Designing an antibody Fv against an Lrp/AsnC family regulator

The target is an Lrp/AsnC family transcriptional regulator from Halobacteria, possibly just one domain of it.

Target sequence: MDMANIRLNDADEAILQHLRDGRVTAAFLAKRTDWEREYLTQRLIRLDEHDLVQNLEGVGLYELLDEPVQA

Starting Fv, numbered sequentially along each chain: VH: QITLKESGPTLVKPTQTLTLTCTFSGFSLSTTYVEVSWIRQPPGKALEWLASIDLRGGNYNNPSLKSRLTVTKDTSKNQVVLTMTNMDPVDTATYYCARDSLWSRGRHEHVVWGQGTLVTVSS VL: DIQMTQSPSSLSTSVGDRVTITCRASQGISDGLAWYQQKPGKAPKLLIYAASNLHSGVASRFSGSGSGTDFTFTISSLQPEDVATYFCQQLDGYPLTFGQGTKLEIK

Here is the predicted structure of the unmutated complex.
Amino acid sequence: MDMANIRLNDADEAILQHLRDGRVTAAFLAKRTDWEREYLTQRLIRLDEHDLVQNLEGVGLYELLDEPVQA
Amino acid sequence: QITLKESGPTLVKPTQTLTLTCTFSGFSLSTTYVEVSWIRQPPGKALEWLASIDLRGGNYNNPSLKSRLTVTKDTSKNQVVLTMTNMDPVDTATYYCARDSLWSRGRHEHVVWGQGTLVTVSS
Amino acid sequence: DIQMTQSPSSLSTSVGDRVTITCRASQGISDGLAWYQQKPGKAPKLLIYAASNLHSGVASRFSGSGSGTDFTFTISSLQPEDVATYFCQQLDGYPLTFGQGTKLEIK
């Protein structure tokens, strides 16, 4: 998926920034941010659907995927 | 209170370059997670998104018009400028600028439109 | 690109009637949809943001629902001042596409 086509809000940027430091869960992000866990879960699911992150083994542990580089 | 106002020529000849300025108050482009968009509406027709610019350096153009469009900002003047080259009579429309918040926390997630300016492209 | 299909294109009904307008996105857009009212010669006015949230100062007879691809805008009891064209816009991904509009008239 081309990241230039998806519109990111402030929560998405915060999630991606934390993911640069390592894998996260929605619960972990809720402890580190002002967003509620349920909202963070919705944003993580959307980011996964757009191939920016992946849900490891389907257990809610997310890691950052490499962005496609435009040739 | 957020306000936006479009200014520029109202009559442009075919092949000329249109330059429109959006002057705004009540917000700043130096604030993270704000986006200004240009939208047009030909008389009696649907709205068409043209381009957007944000503080993070995002500059997104409608692919059907991308080579004709340039959007720049002047944060110190609270202005965003649209330049559209090679104008044609089919580009006759009311041109709007609008501000949208990419801030997720409640009341900052709404769109505010300028009043619009009619641009006629005719010889 | 995400196409927005809005229906109906026009609607004529009576004061007090319930009005329903729909927009369908060609792919999932989560809750990234706004509804606008536009009167002749005026800029669009935001009514609903994030699919279901009533914008400040908007009458409670207006509402929105939906998520993903199918979205509905409702006027619970049509008033004379509601004569206008209504648009949806998806705000999830670029280009930020609009529905073609629904012209609402009173019989």
């Amino acid at each position: 998926m081309d990241m230039a086509n998806i519109r990111l809000n402030d929560a998405d940027e915060a999630i991606l920034q934390h993911l640069r430091d390592g894998r996260v869960t929605a619960a972990f992000l809720a402890k580190r941010t002002d967003w509620e866990r349920e909202y963070l879960t919705q944003r993580l699911i959307r980011l996964d659907e757009h191939d920016l992150v992946q849900n490891l083994e389907g257990v809610g542990l997310y890691e950052l995927l490499d962005e496609p580089v435009q040739a | 209170q957020i306000t936006l106002k479009e200014s520029g020529p109202t009559l442009v000849k075919p092949t000329q370059t249109l330059t429109l300025t959006c002057t705004f108050s009540g917000f700043s482009l130096s604030t993270t997670y704000v986006e200004v968009s240009w939208i047009r509406q030909p008389p009696g027709k649907a709205l068409e998104w043209l381009a957007s610019i944000d503080l993070r350096g995002g500059n997104y153009n409608n692919p059907s018009l991308k080579s004709r469009l340039t959007v720049t900002k002047d944060t110190s003047k609270n202005q965003v400028v649209l330049t559209m080259t090679n104008m044609d009579p089919v580009d006759t429309a009311t041109y709007y600028c609008a501000r949208d918040s990419l801030w997720s926390r409640g009341r900052h997630e709404h769109v505010v439109w300028g009043q619009g300016t009619l641009v006629t492209v005719s010889s | 690109d995400i196409q927005m299909t809005q229906s109906p294109s026009s609607l004529s009904t009576s004061v007090g009637d319930r009005v329903t307008i729909t927009c369908r996105a060609s792919q999932g857009i989560s809750d990234g949809l706004a509804w606008y009212q536009q009167k002749p010669g005026k800029a669009p006015k935001l009514l609903i943001y994030a699919a279901s949230n009533l914008h400040s100062g908007v009458a409670s007879r207006f509402s929105g629902s939906g998520s993903g691809t199918d979205f509905t805008f409702t006027i619970s009891s049509l008033q004379p001042e509601d004569v206008a064209t209504y648009f949806c816009q998806q705000l999830d991904g670029y280009p930020l596409t609009f529905g073609q509009g629904t012209k609402l008239e009173i019989k």

All structures and binding outcomes here are computed predictions, not measurements.

1. The first candidate carries VL G93S, and predicted binding is stronger. Gly93, in CDR-L3, only grazes target Asn5 and Arg7, and serine makes similarly faint contact with Asn5 and Ile6. These contacts do not explain the gain, though a less flexible residue may steady the loop. The swap is carried forward.

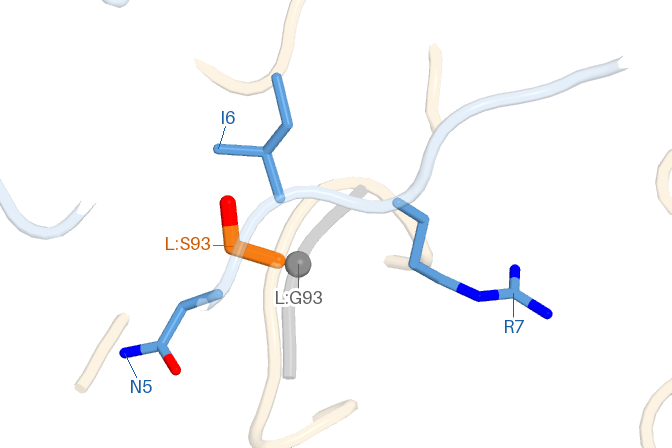
VL G93S near target Asn5, Ile6 and Arg7, with the old side chain in gray, the new one in orange and target residues in blue. Here and below, any dashes link polar atoms that lie close in one sampled model; some don't hold up in repeat predictions, and the text doesn't count them.

2. VH R105G + VL L96H is strongly disfavored by the calculation, which finds no reliable way to dock it. VH Arg105 in CDR-H3 pairs with target Asp34 in the starting model but has no consistent contact in the best design so far. VL Leu96 in CDR-L3 rests against target Arg7. Losing that nonpolar support could be costly, as could loosening CDR-H3 with glycine; the effects cannot be separated.

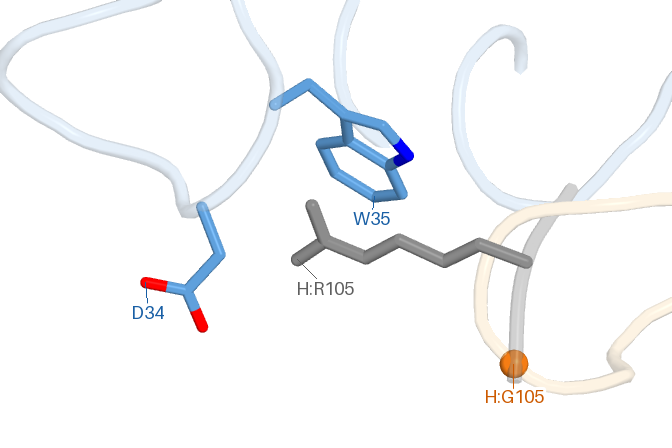
VH R105G, superimposed on the earlier design's pose, with target Asp34 and Trp35.

3. With VL D92F, the Fv is much less likely to bind, by the model. Asp92 in CDR-L3 makes backbone hydrogen bonds with target Arg7 and Arg46, and a salt bridge with Arg46. Phenylalanine has no charge to offer that arginine, which may be why no convincing complex emerges.

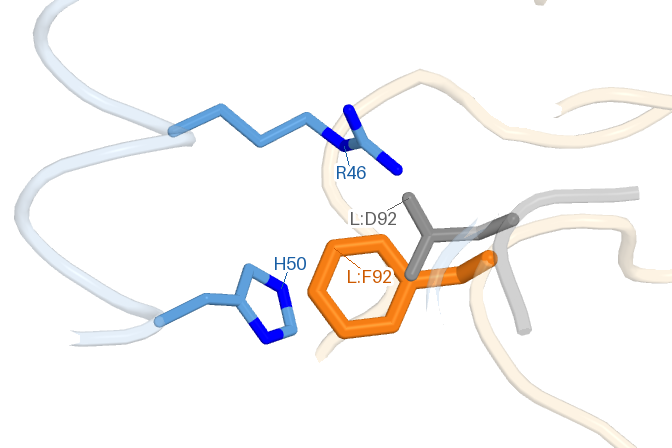
VL D92F, overlaid on the earlier design's pose, with target Arg46 and His50.

4. VH Y33F + VH S104N is expected to be a far weaker binder. Tyr33 in CDR-H1 lies against target Asn9, Asp10 and Glu13, whereas Phe33 holds no stable contact here. Ser104 in CDR-H3 hydrogen-bonds to target Asp10 and Trp35 and sits against Tyr39; asparagine merely leans on Trp35. The lost hydrogen bonds are a plausible cause, but this pair isolates neither swap.

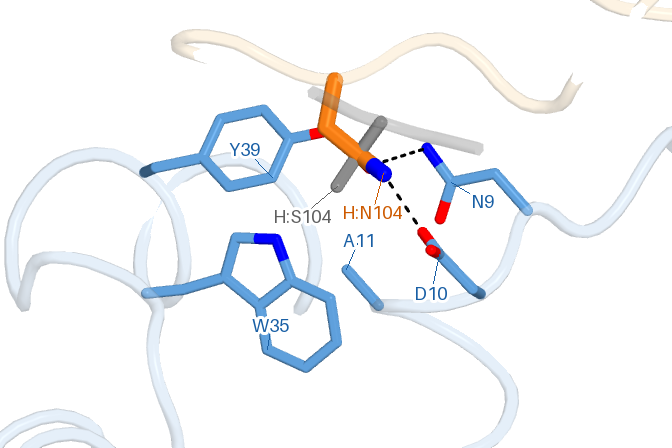
VH S104N among target Asn9, Asp10, Ala11, Trp35 and Tyr39.

5. VH S104H, on its own, makes predicted binding much weaker. Serine engages target Asp10 through both backbone and side chain while also bonding to Trp35. With histidine, the model cannot place the Fv with confidence. Both replacements tried here are larger than serine, suggesting that this spot suits a small hydroxyl group.

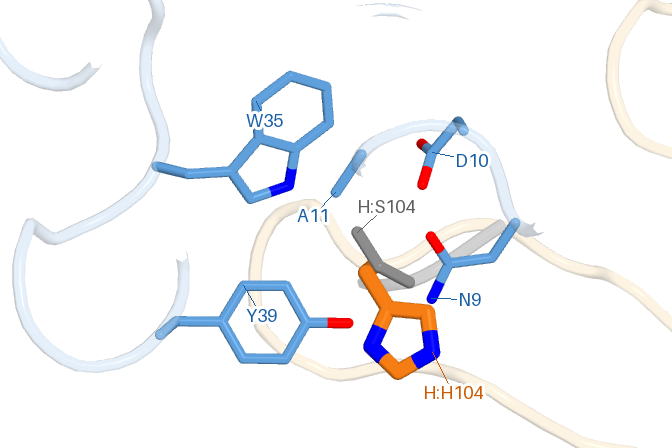
VH S104H among target Asn9, Asp10, Ala11, Trp35 and Tyr39.

6. The next candidate, VL L91W, is disfavored by the calculation. Leu91 in CDR-L3 hydrogen-bonds to target Arg7 through its backbone. Tryptophan keeps that bond and adds packing against the arginine, so the contacts leave the decline unexplained. Its bulky ring may crowd neighboring loops.

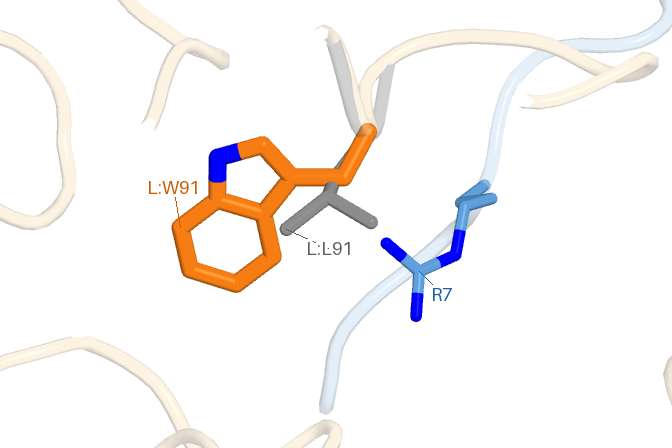
VL L91W beside target Arg7.

7. For VL S93Y, predicted binding is weaker. Where serine just brushes target Asn5 and Ile6, tyrosine lies against Met1, Ile6 and His50 and hydrogen-bonds to His50. Extra contact is not necessarily useful contact. Serine outranks both glycine and tyrosine, perhaps because it restrains the loop while adding little bulk.

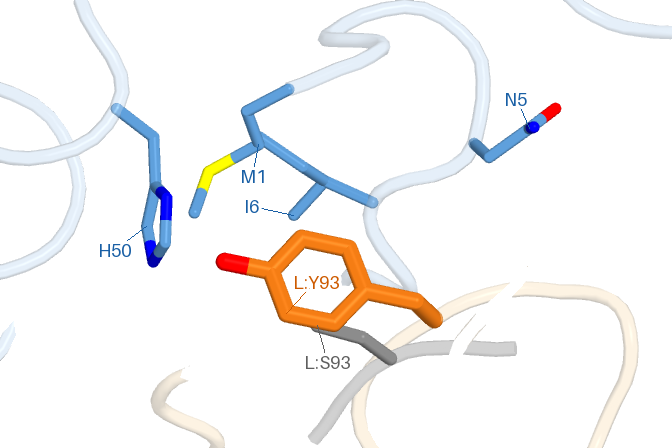
VL S93Y with target Met1, Asn5, Ile6 and His50.

8. VL Y94R leaves the Fv far less likely to bind, by the model, with no dependable bound arrangement. Tyr94 in CDR-L3 pairs its backbone with that of target Asn5 and packs against Asn5 and Arg7. Arginine could in principle keep the backbone bond, but it trades an aromatic surface for a positive charge that probably repels target Arg7.

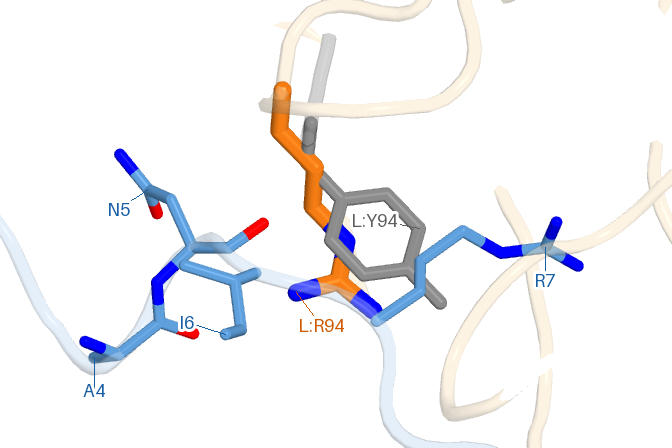
VL Y94R, superimposed on the earlier design's pose, with target Ala4, Asn5, Ile6 and Arg7.

9. Combining VH H110N + VL D92L gives much weaker predicted binding, and the Fv's placement becomes uncertain. VH His110 in CDR-H3 has no persistent target contact, while leucine at VL position 92 cannot reproduce aspartate's salt bridge with target Arg46. The resemblance to VL D92F points toward the missing acid, although the VH swap may contribute.

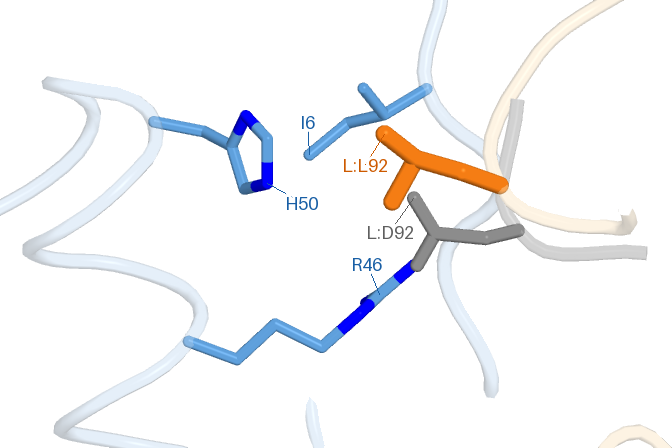
VL D92L with target Ile6, Arg46 and His50.

10. VH D100R is heavily disfavored by the calculation. Asp100 in CDR-H3 forms a salt bridge with target Arg7, and the arginine variant yields no trustworthy complex. Reversing the charge presumably turns attraction into repulsion at a target residue that both VH and VL surround.

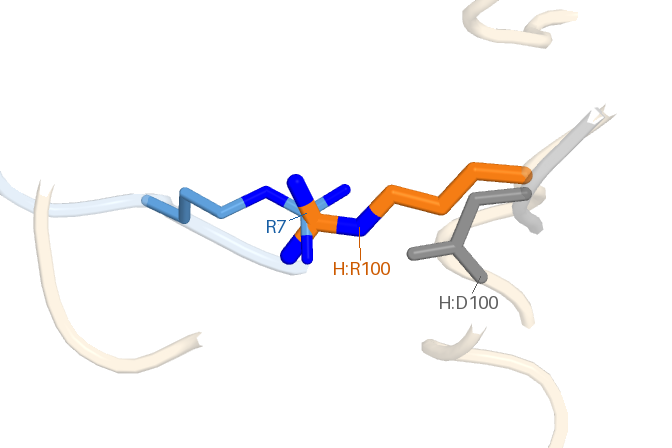
VH D100R, overlaid on the earlier design's pose, with target Arg7.

11. The candidate with VH L55Y + VH W103K is expected to be a stronger binder. Leu55 in CDR-H2 has no regular contact, and tyrosine only just reaches target Glu13. In CDR-H3, Lys103 rests against target Asp10 as tryptophan does. A positive charge may complement this acidic stretch of helix, but neither swap can be credited alone. Both join VL G93S in the best design so far.

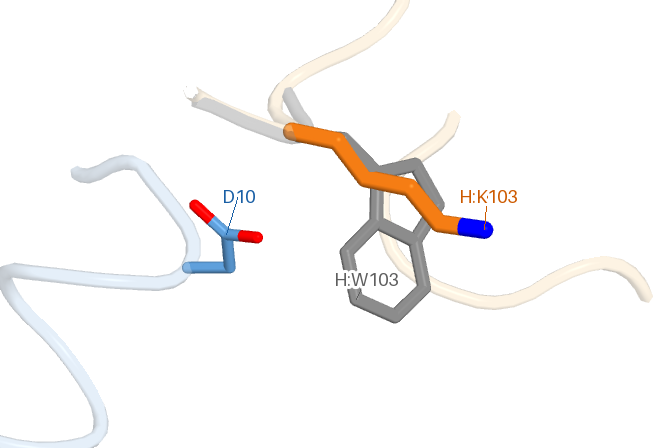
VH W103K beside target Asp10.

12. With VH D100E, predicted binding is about the same. The longer acid preserves the salt bridge to target Arg7. Nearby, VL Leu91 regains a backbone hydrogen bond to that arginine, while VH Leu102 loses its packing on it and VL Tyr94 no longer packs against target Asn5. Charge seems to matter more here than length. Asp100 stays.

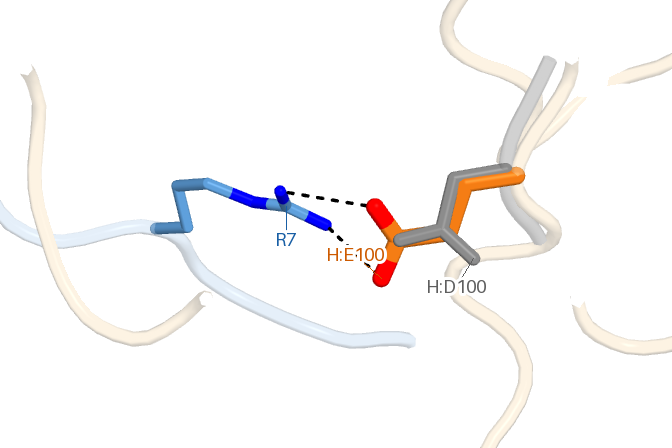
VH D100E beside target Arg7.

13. VH Y33F, now alone, is neither favored nor disfavored by the calculation. Phenylalanine keeps the ring's contacts with target Asp10 and Glu13 and adds Asn9, while VH Leu102 stops packing against target Arg7. The hydroxyl appears dispensable. This casts suspicion on VH S104N in candidate 4, though the surrounding sequence has since changed. Tyr33 is retained.

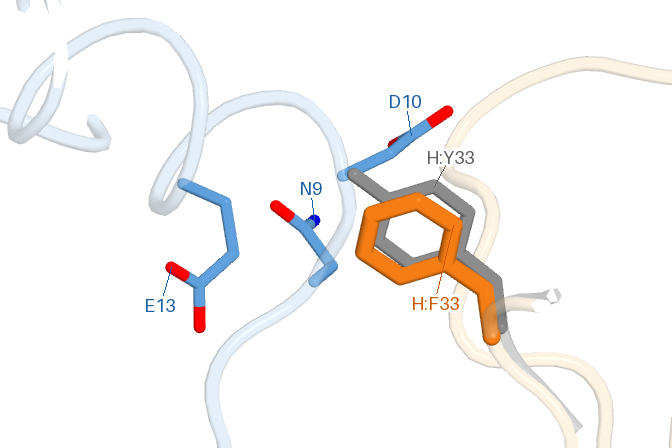
VH Y33F with target Asn9, Asp10 and Glu13.

14. VH L102S + VL L91E is less likely to bind, by the model. In CDR-H3, Ser102 keeps the backbone hydrogen bond with target Asp10 but lies against Asn9 instead of Arg7. VL Glu91 makes a backbone hydrogen bond to target Arg7, which leucine only skims, yet forms no salt bridge. Thinner nonpolar cover around the arginine may be the cost, with either swap or both responsible.

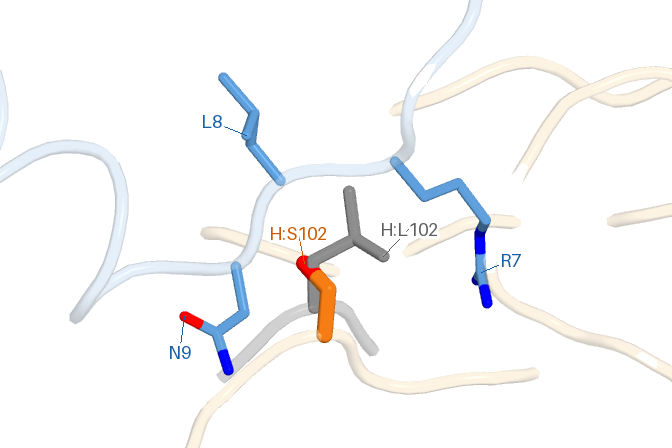
VH L102S with target Arg7, Leu8 and Asn9.

15. VH E35R is expected to be a much weaker binder. Glu35 in CDR-H1 forms a salt bridge with target Arg7; with arginine in its place, the model settles on no clear binding mode. As with VH D100R, repulsion between like charges is the probable reason.

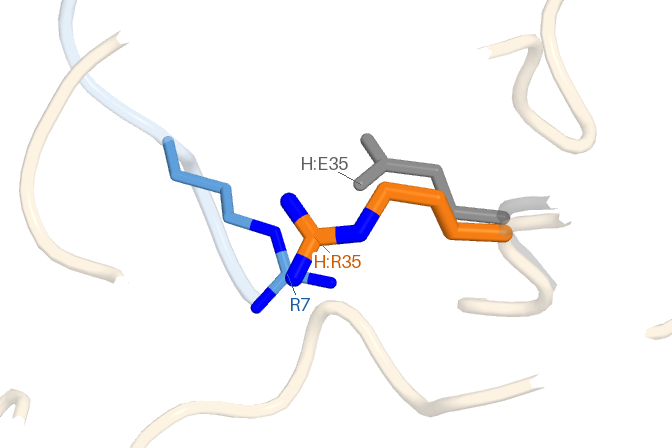
VH E35R, superimposed on the earlier design's pose, with target Arg7.

16. At the same position, VH E35Q leaves predicted binding essentially unchanged. Glutamine replaces the salt bridge to target Arg7 with a hydrogen bond. A neutral polar partner apparently suffices, perhaps because VH Asp100 still supplies a negative charge. The best design so far keeps Glu35.

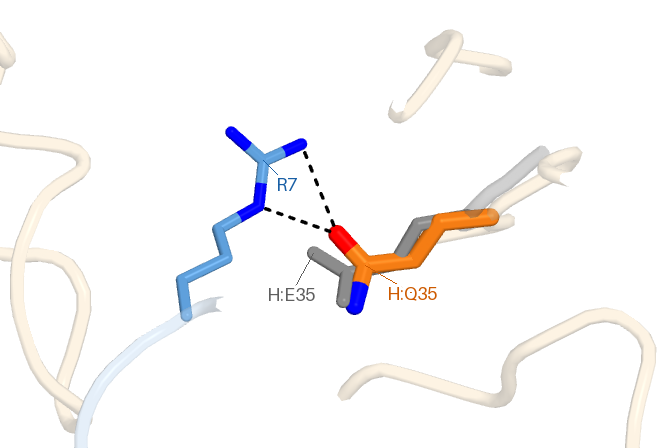
VH E35Q beside target Arg7.

17. With VL G32E, predicted binding is stronger. Gly32 in CDR-L1 makes no lasting contact, whereas glutamate forms a salt bridge with target Arg43 and lies against Arg46. The gain probably comes from extending an acidic side chain to this positively charged helix face. The swap is kept.

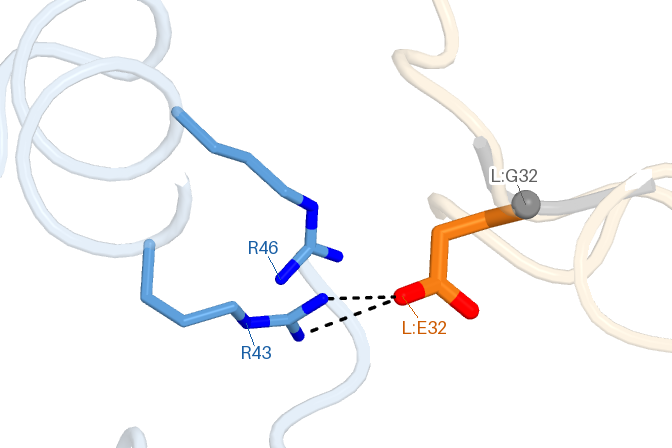
VL G32E with target Arg43 and Arg46.

The best design overall is candidate 17, carrying VH L55Y + VH W103K + VL G32E + VL G93S. Its predicted binding is far stronger than that of the starting Fv, and its interface is modeled with moderate confidence.

Final sequence: VH: QITLKESGPTLVKPTQTLTLTCTFSGFSLSTTYVEVSWIRQPPGKALEWLASIDYRGGNYNNPSLKSRLTVTKDTSKNQVVLTMTNMDPVDTATYYCARDSLKSRGRHEHVVWGQGTLVTVSS VL: DIQMTQSPSSLSTSVGDRVTITCRASQGISDELAWYQQKPGKAPKLLIYAASNLHSGVASRFSGSGSGTDFTFTISSLQPEDVATYFCQQLDSYPLTFGQGTKLEIK

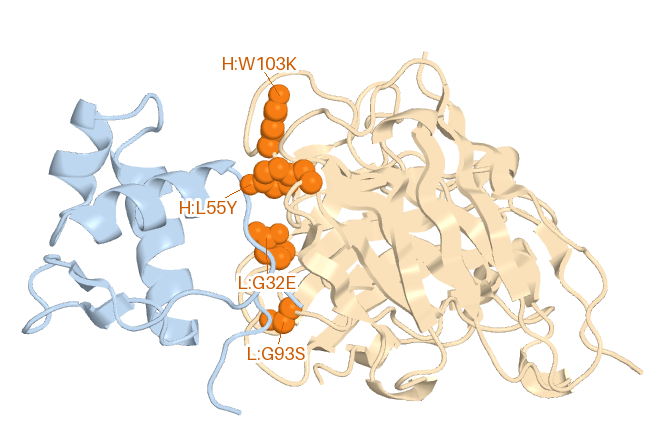
The whole final complex, with the target in pale blue, the binder in pale orange and side chains that differ from the start as orange spheres.

The predictions favor a binder that surrounds target Arg7 with acidic, polar and nonpolar partners. VH position 100 accepts aspartate or glutamate, and VH position 35 accepts glutamate or glutamine. VL Tyr94, VL Leu96 and VH Leu102 supply the packing, although the leucines are tested only in paired swaps. Facing target Arg43 and Arg46, the model prefers acids: VL Glu32 and VL Asp92.

Around target Asp10, the calculation favors the small hydroxyl of VH Ser104 and accepts either tyrosine or phenylalanine at VH position 33. VH Tyr55 and Lys103 are favored as a pair, and serine is the best residue tried at VL position 93. The predictions argue against positive charge beside target Arg7, hydrophobic replacements for VL Asp92, larger side chains at VH position 104, and bulky rings at VL positions 91 and 93, even when those rings add contacts.